A phenylalanine projected from a β-strand of the target, a transporter from Casimicrobium huifangae. With a second phenylalanine and a tyrosine, it formed an aromatic patch bordered by polar and charged side chains.

The target sequence, possibly a single domain of the protein, was: MAWLSANAAAAAEPTETLRNHYNDPFVRVTNAIAACPLPRGPFMTEREAQAEAHPRIERGTTCFMAGKCKEPNAYRYDARIAERAQAAVVDAVRETPALAKSSVWLTVQRRFVFAQGCVGDRRQIAQWEALLRAVPDVEYVSADFAVGSTAKQFQRVPYPVMPTGNAKLP

The starting design, an 84-residue minibinder, was: MLSFEELKKELKRLAQDPKKSFELMKKFMKKQGFKFLDATPMKQPTYILNIYAFASKDYYVKVIVKRRNDGRIDAEVKKYEKPQ

Predicted complex (target, then binder):
Amino acid sequence: MAWLSANAAAAAEPTETLRNHYNDPFVRVTNAIAACPLPRGPFMTEREAQAEAHPRIERGTTCFMAGKCKEPNAYRYDARIAERAQAAVVDAVRETPALAKSSVWLTVQRRFVFAQGCVGDRRQIAQWEALLRAVPDVEYVSADFAVGSTAKQFQRVPYPVMPTGNAKLP
Amino acid sequence: MLSFEELKKELKRLAQDPKKSFELMKKFMKKQGFKFLDATPMKQPTYILNIYAFASKDYYVKVIVKRRNDGRIDAEVKKYEKPQ
Repeated sequence: MAWLSANAAAAAEPTETLRNHYNDPFVRVTNAIAACPLPRGPFMTEREAQAEAHPRIERGTTCFMAGKCKEPNAYRYDARIAERAQAAVVDAVRETPALAKSSVWLTVQRRFVFAQGCVGDRRQIAQWEALLRAVPDVEYVSADFAVGSTAKQFQRVPYPVMPTGNAKLP
Repeated sequence: MLSFEELKKELKRLAQDPKKSFELMKKFMKKQGFKFLDATPMKQPTYILNIYAFASKDYYVKVIVKRRNDGRIDAEVKKYEKPQ
């Protein structure tokens, strides 16, 4: 029995919408494992985005302080990193076609690359980490992959999954 | 004075402490002649990254500590040379 009052109906509804509030790059670079759950990626509630506003003001990246890069705000590198990471994946798959037997998403935030998804072979994890660490301006790679190929194997994965019903992503 | 490789090994060991890793790393690096610069958390739904920066007269060190919700901890230690 649903609610019978207007207040109950309104209260039942607002699960906060997840949005990519900071427009962080989020890209799917391989897609061979259909059962692999979609990561939550950079999507967050407005409350979470407000809590991140202060950390998004970079006070001096170590790269900039060391004279190795020209921009102190680490988040401003992310669009270019994402472009170069996509190209690096294309090249790596050409050299090692087995890497395409995966479903991998990349999120780029403050020169960190978060690689999430599913690989068919646990040995691929180190290969993914190495190819992404070689992308210029990448400071850190966090790779969290499930190993497998079927929905049963992915009932629990080592990364946050996009909630069912968040179908309209901005 | 410890080399960067010796610092890296000890920092990775200290990072494994479930409750005191930050304080232990600060104390250790101070003894090695490094000044603490900054600590930045990045919270994720299933883990937290803690990013620590230190400087000596010769170079910078950044320690990135990933603590997963299941208690597993990984650390990466990076060196950045100072400009000439």

That phenylalanine was Phe112, and its companions were Phe114 and Tyr140. The binder laid a four-stranded sheet across them, making contact through Met42, Tyr47, Leu49, Ile51 and Ile64. Around the patch, binder Lys62, Lys66 and Glu76 formed salt bridges with target Glu139, Asp144 and Arg133, respectively. All structures and outcomes described here were computed, not measured.

## A53L/R67A

The A53L/R67A mutant was predicted to bind more tightly than the starting design. Binder Ala53, on the second strand, had only grazed target Thr62, whereas the longer leucine rested against target Met65. Binder position 67 had no lasting contact before or after, and a salt bridge appeared between binder Asp38 and target Arg59. The added nonpolar contact was a plausible cause, although neither mutation was tested alone. Both were carried forward in the running best.

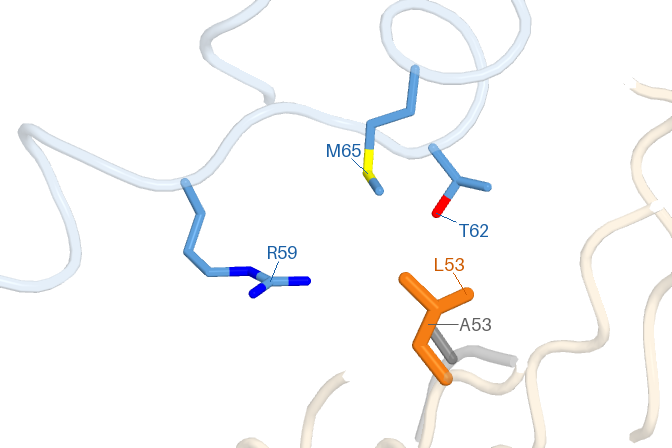
A53L is shown with the old side chain in gray, the new one in orange, and target Arg59, Thr62 and Met65 in blue. These views use one predicted model apiece and draw its polar contacts as dashes; the text follows the consensus of the predictions, so the two can differ.

## I64N/E76Y

In the model, I64N/E76Y looked like a large step backward. Binder Ile64 had covered target Phe112 and Tyr140, while binder Glu76 had lain against Tyr140 and paired with target Arg133. The mutant could not be placed reliably. A polar amide on the aromatic patch, the loss of the acid, or both may have been responsible.

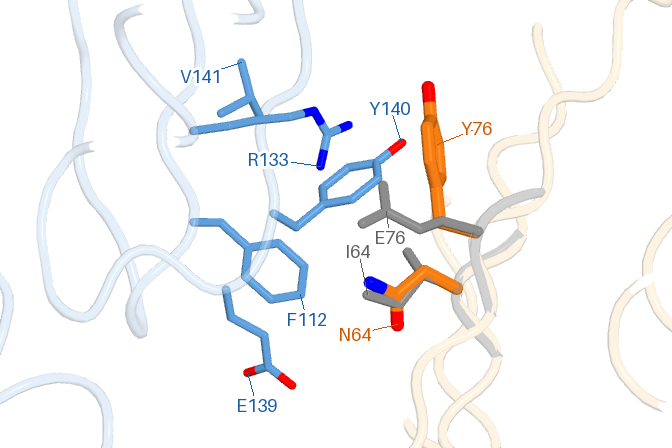
I64N/E76Y is laid onto the earlier pose, beside target Phe112, Arg133 and Tyr140.

## I64L/E81K

Given I64L/E81K, the binder was expected to bind less well than the running best. Leu64 still met target Phe112 and Tyr140, and binder position 81 stayed at the fringe. Elsewhere, the losses included binder Leu49 against target Phe114 and binder Thr46 against target Pro160. Leucine's different branching may have unsettled the sheet's fit, but this pair alone could not establish that.

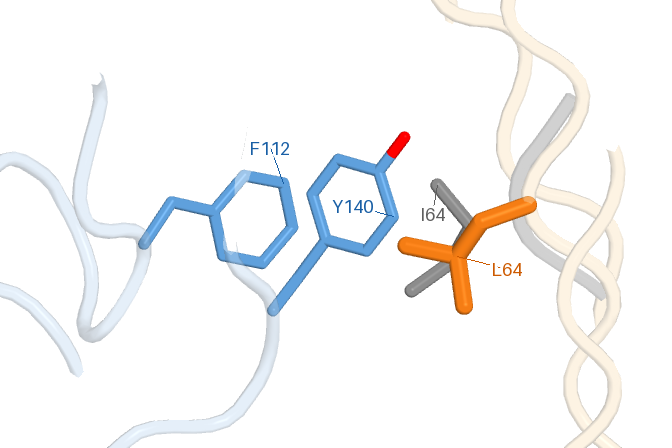
I64L is shown with target Phe112 and Tyr140.

## T40D/I64T

Predicted binding for T40D/I64T was looser than for the running best. Binder Asp40 gained a salt bridge with target Arg110, although the bridge from binder Asp38 disappeared. The smaller, more polar Thr64 kept target Tyr140 but no longer reached Phe112. The new charge pair apparently did not make up for these losses.

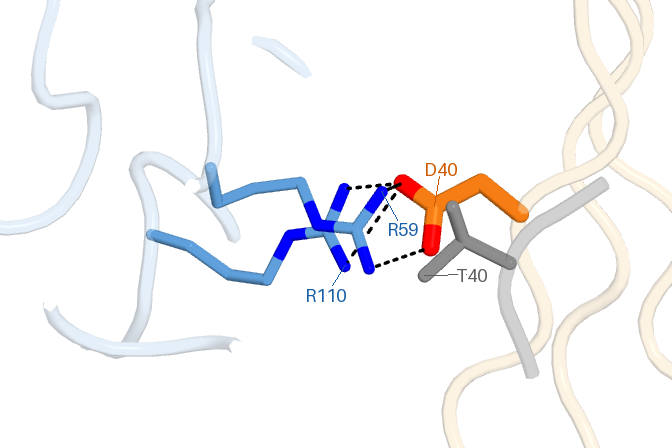
T40D is shown with target Arg59 and Arg110.

## L49Y

The L49Y mutant looked like a setback in the prediction. Binder Leu49, on the second strand, had nestled among target Phe112, Phe114 and Tyr140. With tyrosine the binder adopted a different pose, in which this residue met target Ala53, His54 and Ile57. The original niche was probably too small for the phenolic ring.

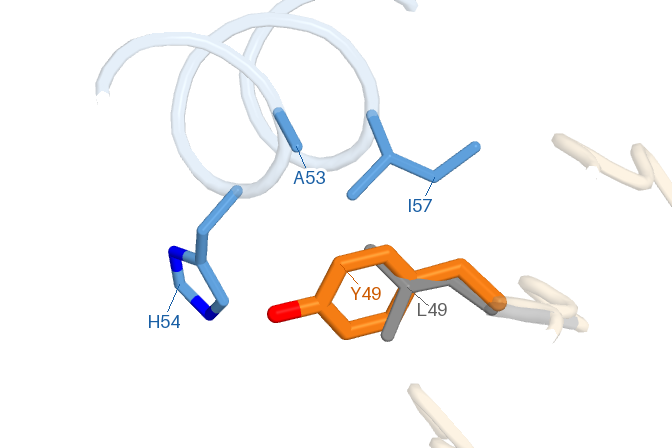
L49Y is shown near target Ala53, His54 and Ile57, with the old binder laid onto the new pose.

## I51Q/E76D

With I51Q/E76D, the binder was expected to hold the target less well. Binder Gln51 still touched target Phe112, but binder Met42 lost that ring. Asp76, a methylene shorter than glutamate, stayed against target Tyr140 while giving up the salt bridge to target Arg133. Either the added polarity or the shorter reach could have accounted for the decline.

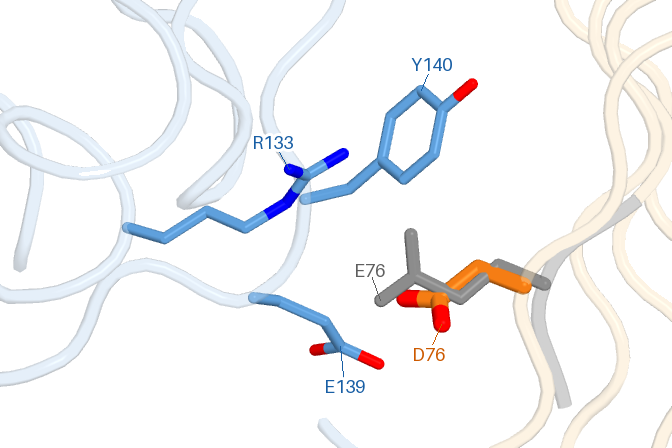
E76D is shown with target Arg133, Glu139 and Tyr140.

## P45I

Computed binding for P45I was on par with the running best. In this binder loop, proline and isoleucine both leaned on target Pro160, suggesting that either nonpolar side chain would serve. The bridge from binder Asp38 to target Arg59 vanished without evident cost. The mutation was not kept.

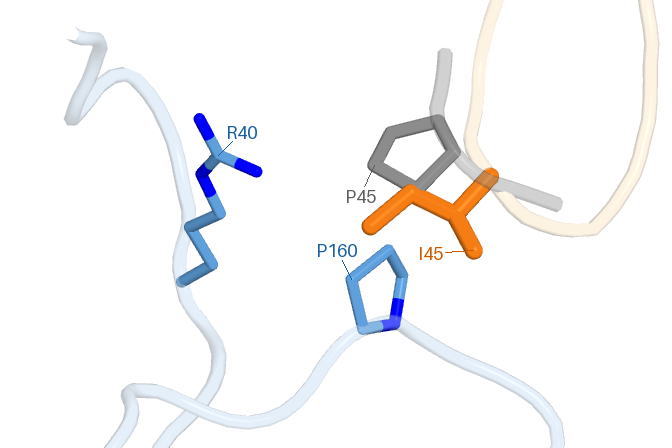
P45I is shown with target Arg40 and Pro160.

## I64K

As modelled, I64K looked like a severe setback. Binder Ile64 had lain on target Phe112 and Tyr140, and with lysine no dependable arrangement emerged. Burying a charge there would presumably have carried a heavy desolvation cost. Together with the asparagine, leucine and threonine mutants, this suggested a position sensitive to both polarity and shape.

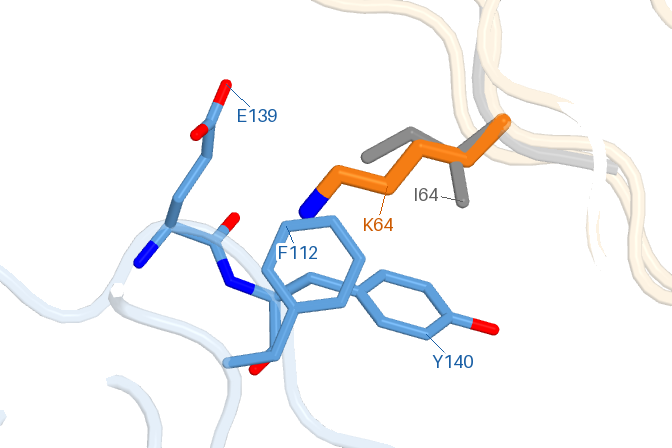
I64K is laid onto the earlier pose, beside target Phe112, Glu139 and Tyr140.

## M42E/P45I

Given M42E/P45I, the binder was predicted to bind far worse. Binder Met42, on the first strand, had stretched across target Arg110, Phe112 and Phe114, whereas the mutant's placement was uncertain. Since P45I alone had been neutral, the glutamate was the likelier cause, probably because a carboxylate suited the aromatic rings poorly even with an arginine nearby.

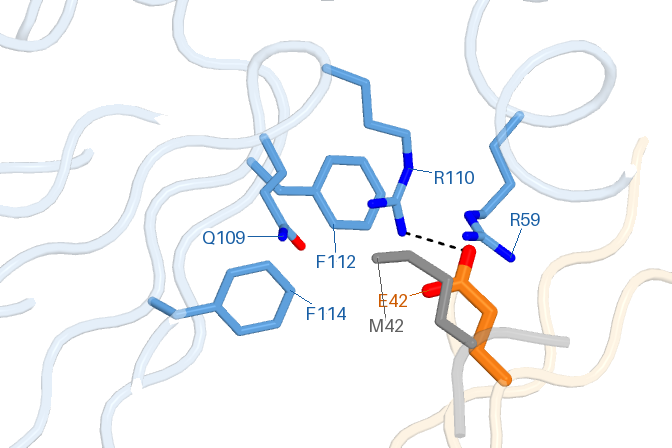
M42E is shown with target Arg110, Phe112, Phe114 and their neighbors.

## E81K

On its own, E81K left predicted binding level with the running best and was not retained. Glutamate and lysine at this fourth-strand position both merely brushed target Ala66, so the reversed charge seemed to have little to act on. This pointed to I64L as the source of the earlier I64L/E81K decline.

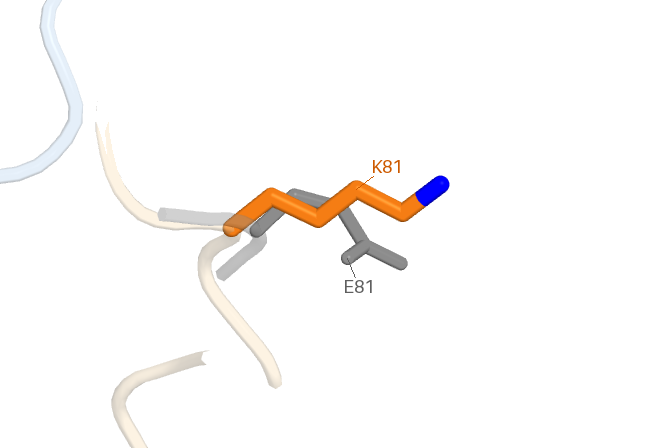
E81K is shown with no target residue near enough to be drawn.

## Y47H

The Y47H mutant looked like an improvement in the model. In the running best, binder Tyr47 had simply rested on target Phe114. Histidine preserved that contact and, in a shifted pose, formed hydrogen bonds with target Ser142 and Asp144. Its compact ring, able to donate and accept hydrogen bonds, appeared to suit the boundary between aromatic and polar surface. This mutant became the running best.

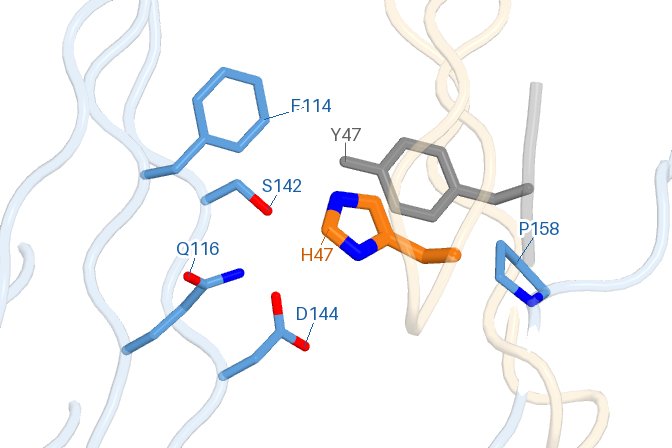
Y47H is shown with target Phe114, Ser142, Asp144 and their neighbors.

## Q44L

With Q44L, the binder was expected to bind far less well than the new running best. Binder Gln44, on the first strand, had lain against target Phe114, and the mutant yielded no trustworthy pose. Leucine would ordinarily suit an aromatic neighbor, so the contacts did not explain this result.

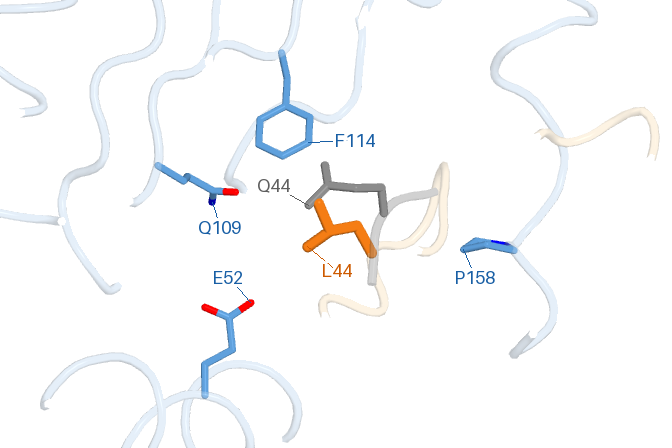
Q44L is laid onto the earlier pose, beside target Glu52, Gln109, Phe114 and Pro158.

## T40D/P41D

Modelled binding for T40D/P41D roughly matched the running best. Binder Thr40 had only skimmed target Arg110, whereas Asp40 formed salt bridges with it and with target Arg59. However, binder Asp41 gave up the proline's contact with target Met162, and in the shifted pose binder Ile64 left target Phe112. Gains and losses may have cancelled, and neither mutation was kept.

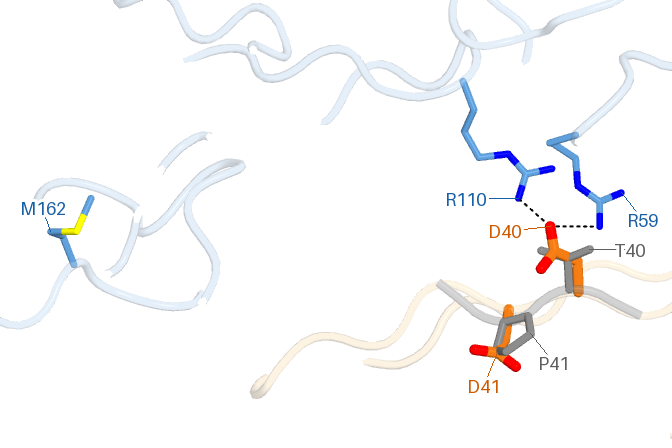
T40D/P41D is shown with target Arg59, Arg110 and Met162.

## M42Y

In the prediction, M42Y looked like a major step backward. Binder Tyr42 retained target Arg110 and Phe114 and added a hydrogen bond to target Gln109. The pose shifted, though, and both this residue and binder Ile64 lost target Phe112. A rigid ring apparently could not follow the surface as the flexible methionine had.

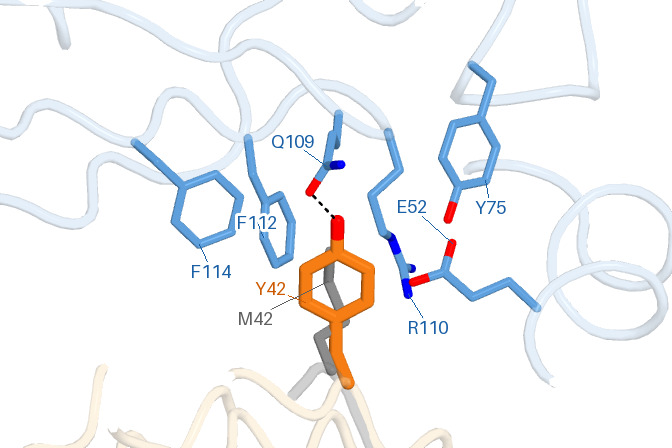
M42Y is shown with target residues including Gln109, Arg110, Phe112 and Phe114.

## M29L/E81P

Given M29L/E81P, the binder was predicted to bind more weakly. Position 29, in its second helix, had no persistent target contact either way. Binder Pro81 met target Lys68 as the pose shifted. The contacts offered no clear explanation, although proline may have distorted the fourth strand, or Leu29 may have altered the binder's internal packing.

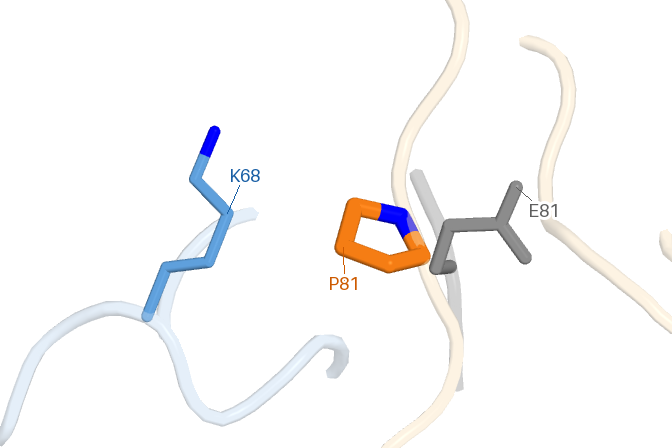
E81P is shown with target Lys68.

## Y52R

Computed binding for Y52R was looser than for the running best. Neither side chain at this second-strand position engaged the target steadily, yet the pose moved and binder Ile64 parted from target Phe112. The effect was presumably indirect, perhaps transmitted through the binder's own fold.

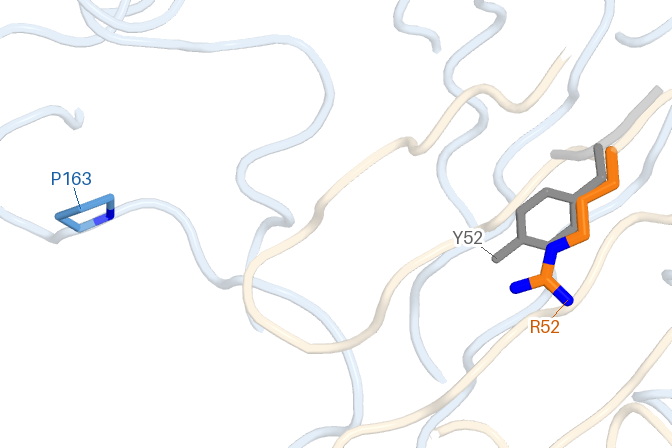
Y52R is shown with target Pro163.

## The design and its site

The best design overall carried Y47H/A53L/R67A and was predicted to bind far better than the starting design, with a confidently modelled interface.

Its sequence was: MLSFEELKKELKRLAQDPKKSFELMKKFMKKQGFKFLDATPMKQPTHILNIYLFASKDYYVKVIVKARNDGRIDAEVKKYEKPQ

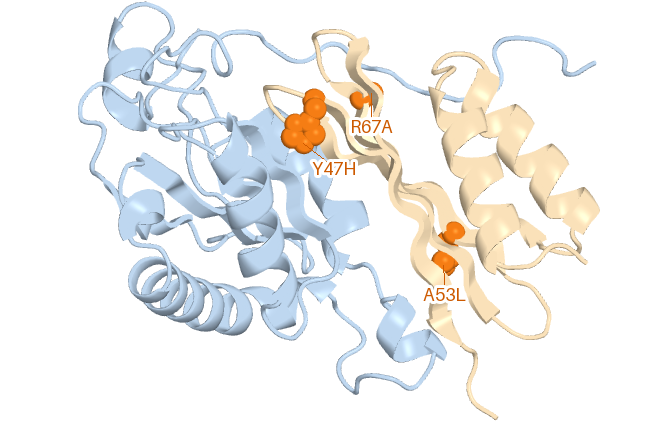
The whole final complex is shown with the target in pale blue, the binder in pale orange, and the side chains changed by Y47H/A53L/R67A as orange spheres.

The predictions favored a closely fitted nonpolar surface over target Phe112, Phe114 and Tyr140. On the binder, this meant a flexible methionine at 42, leucine at 49, and β-branched isoleucines at 51 and 64, although position 51 was never varied alone. Beside target Phe114, they preferred glutamine to leucine at binder position 44, and at 47 a histidine that also reached target Ser142 and Asp144. Binder Leu53, introduced together with Ala67, extended the nonpolar contact toward target Met65.

At the rim, the favored design kept complementary charges: binder Lys62 with target Glu139, binder Lys66 and Arg68 with target Asp144, and binder Glu76 with target Arg133. Isoleucine at binder position 45 and lysine at 81 were tolerated, while mutants with extra salt bridges from position 40 brought no net gain. The predictions argued against putting charged or polar groups into the nonpolar core, replacing its aliphatic side chains with bulky rings, or assuming that a residue without target contacts was free to change.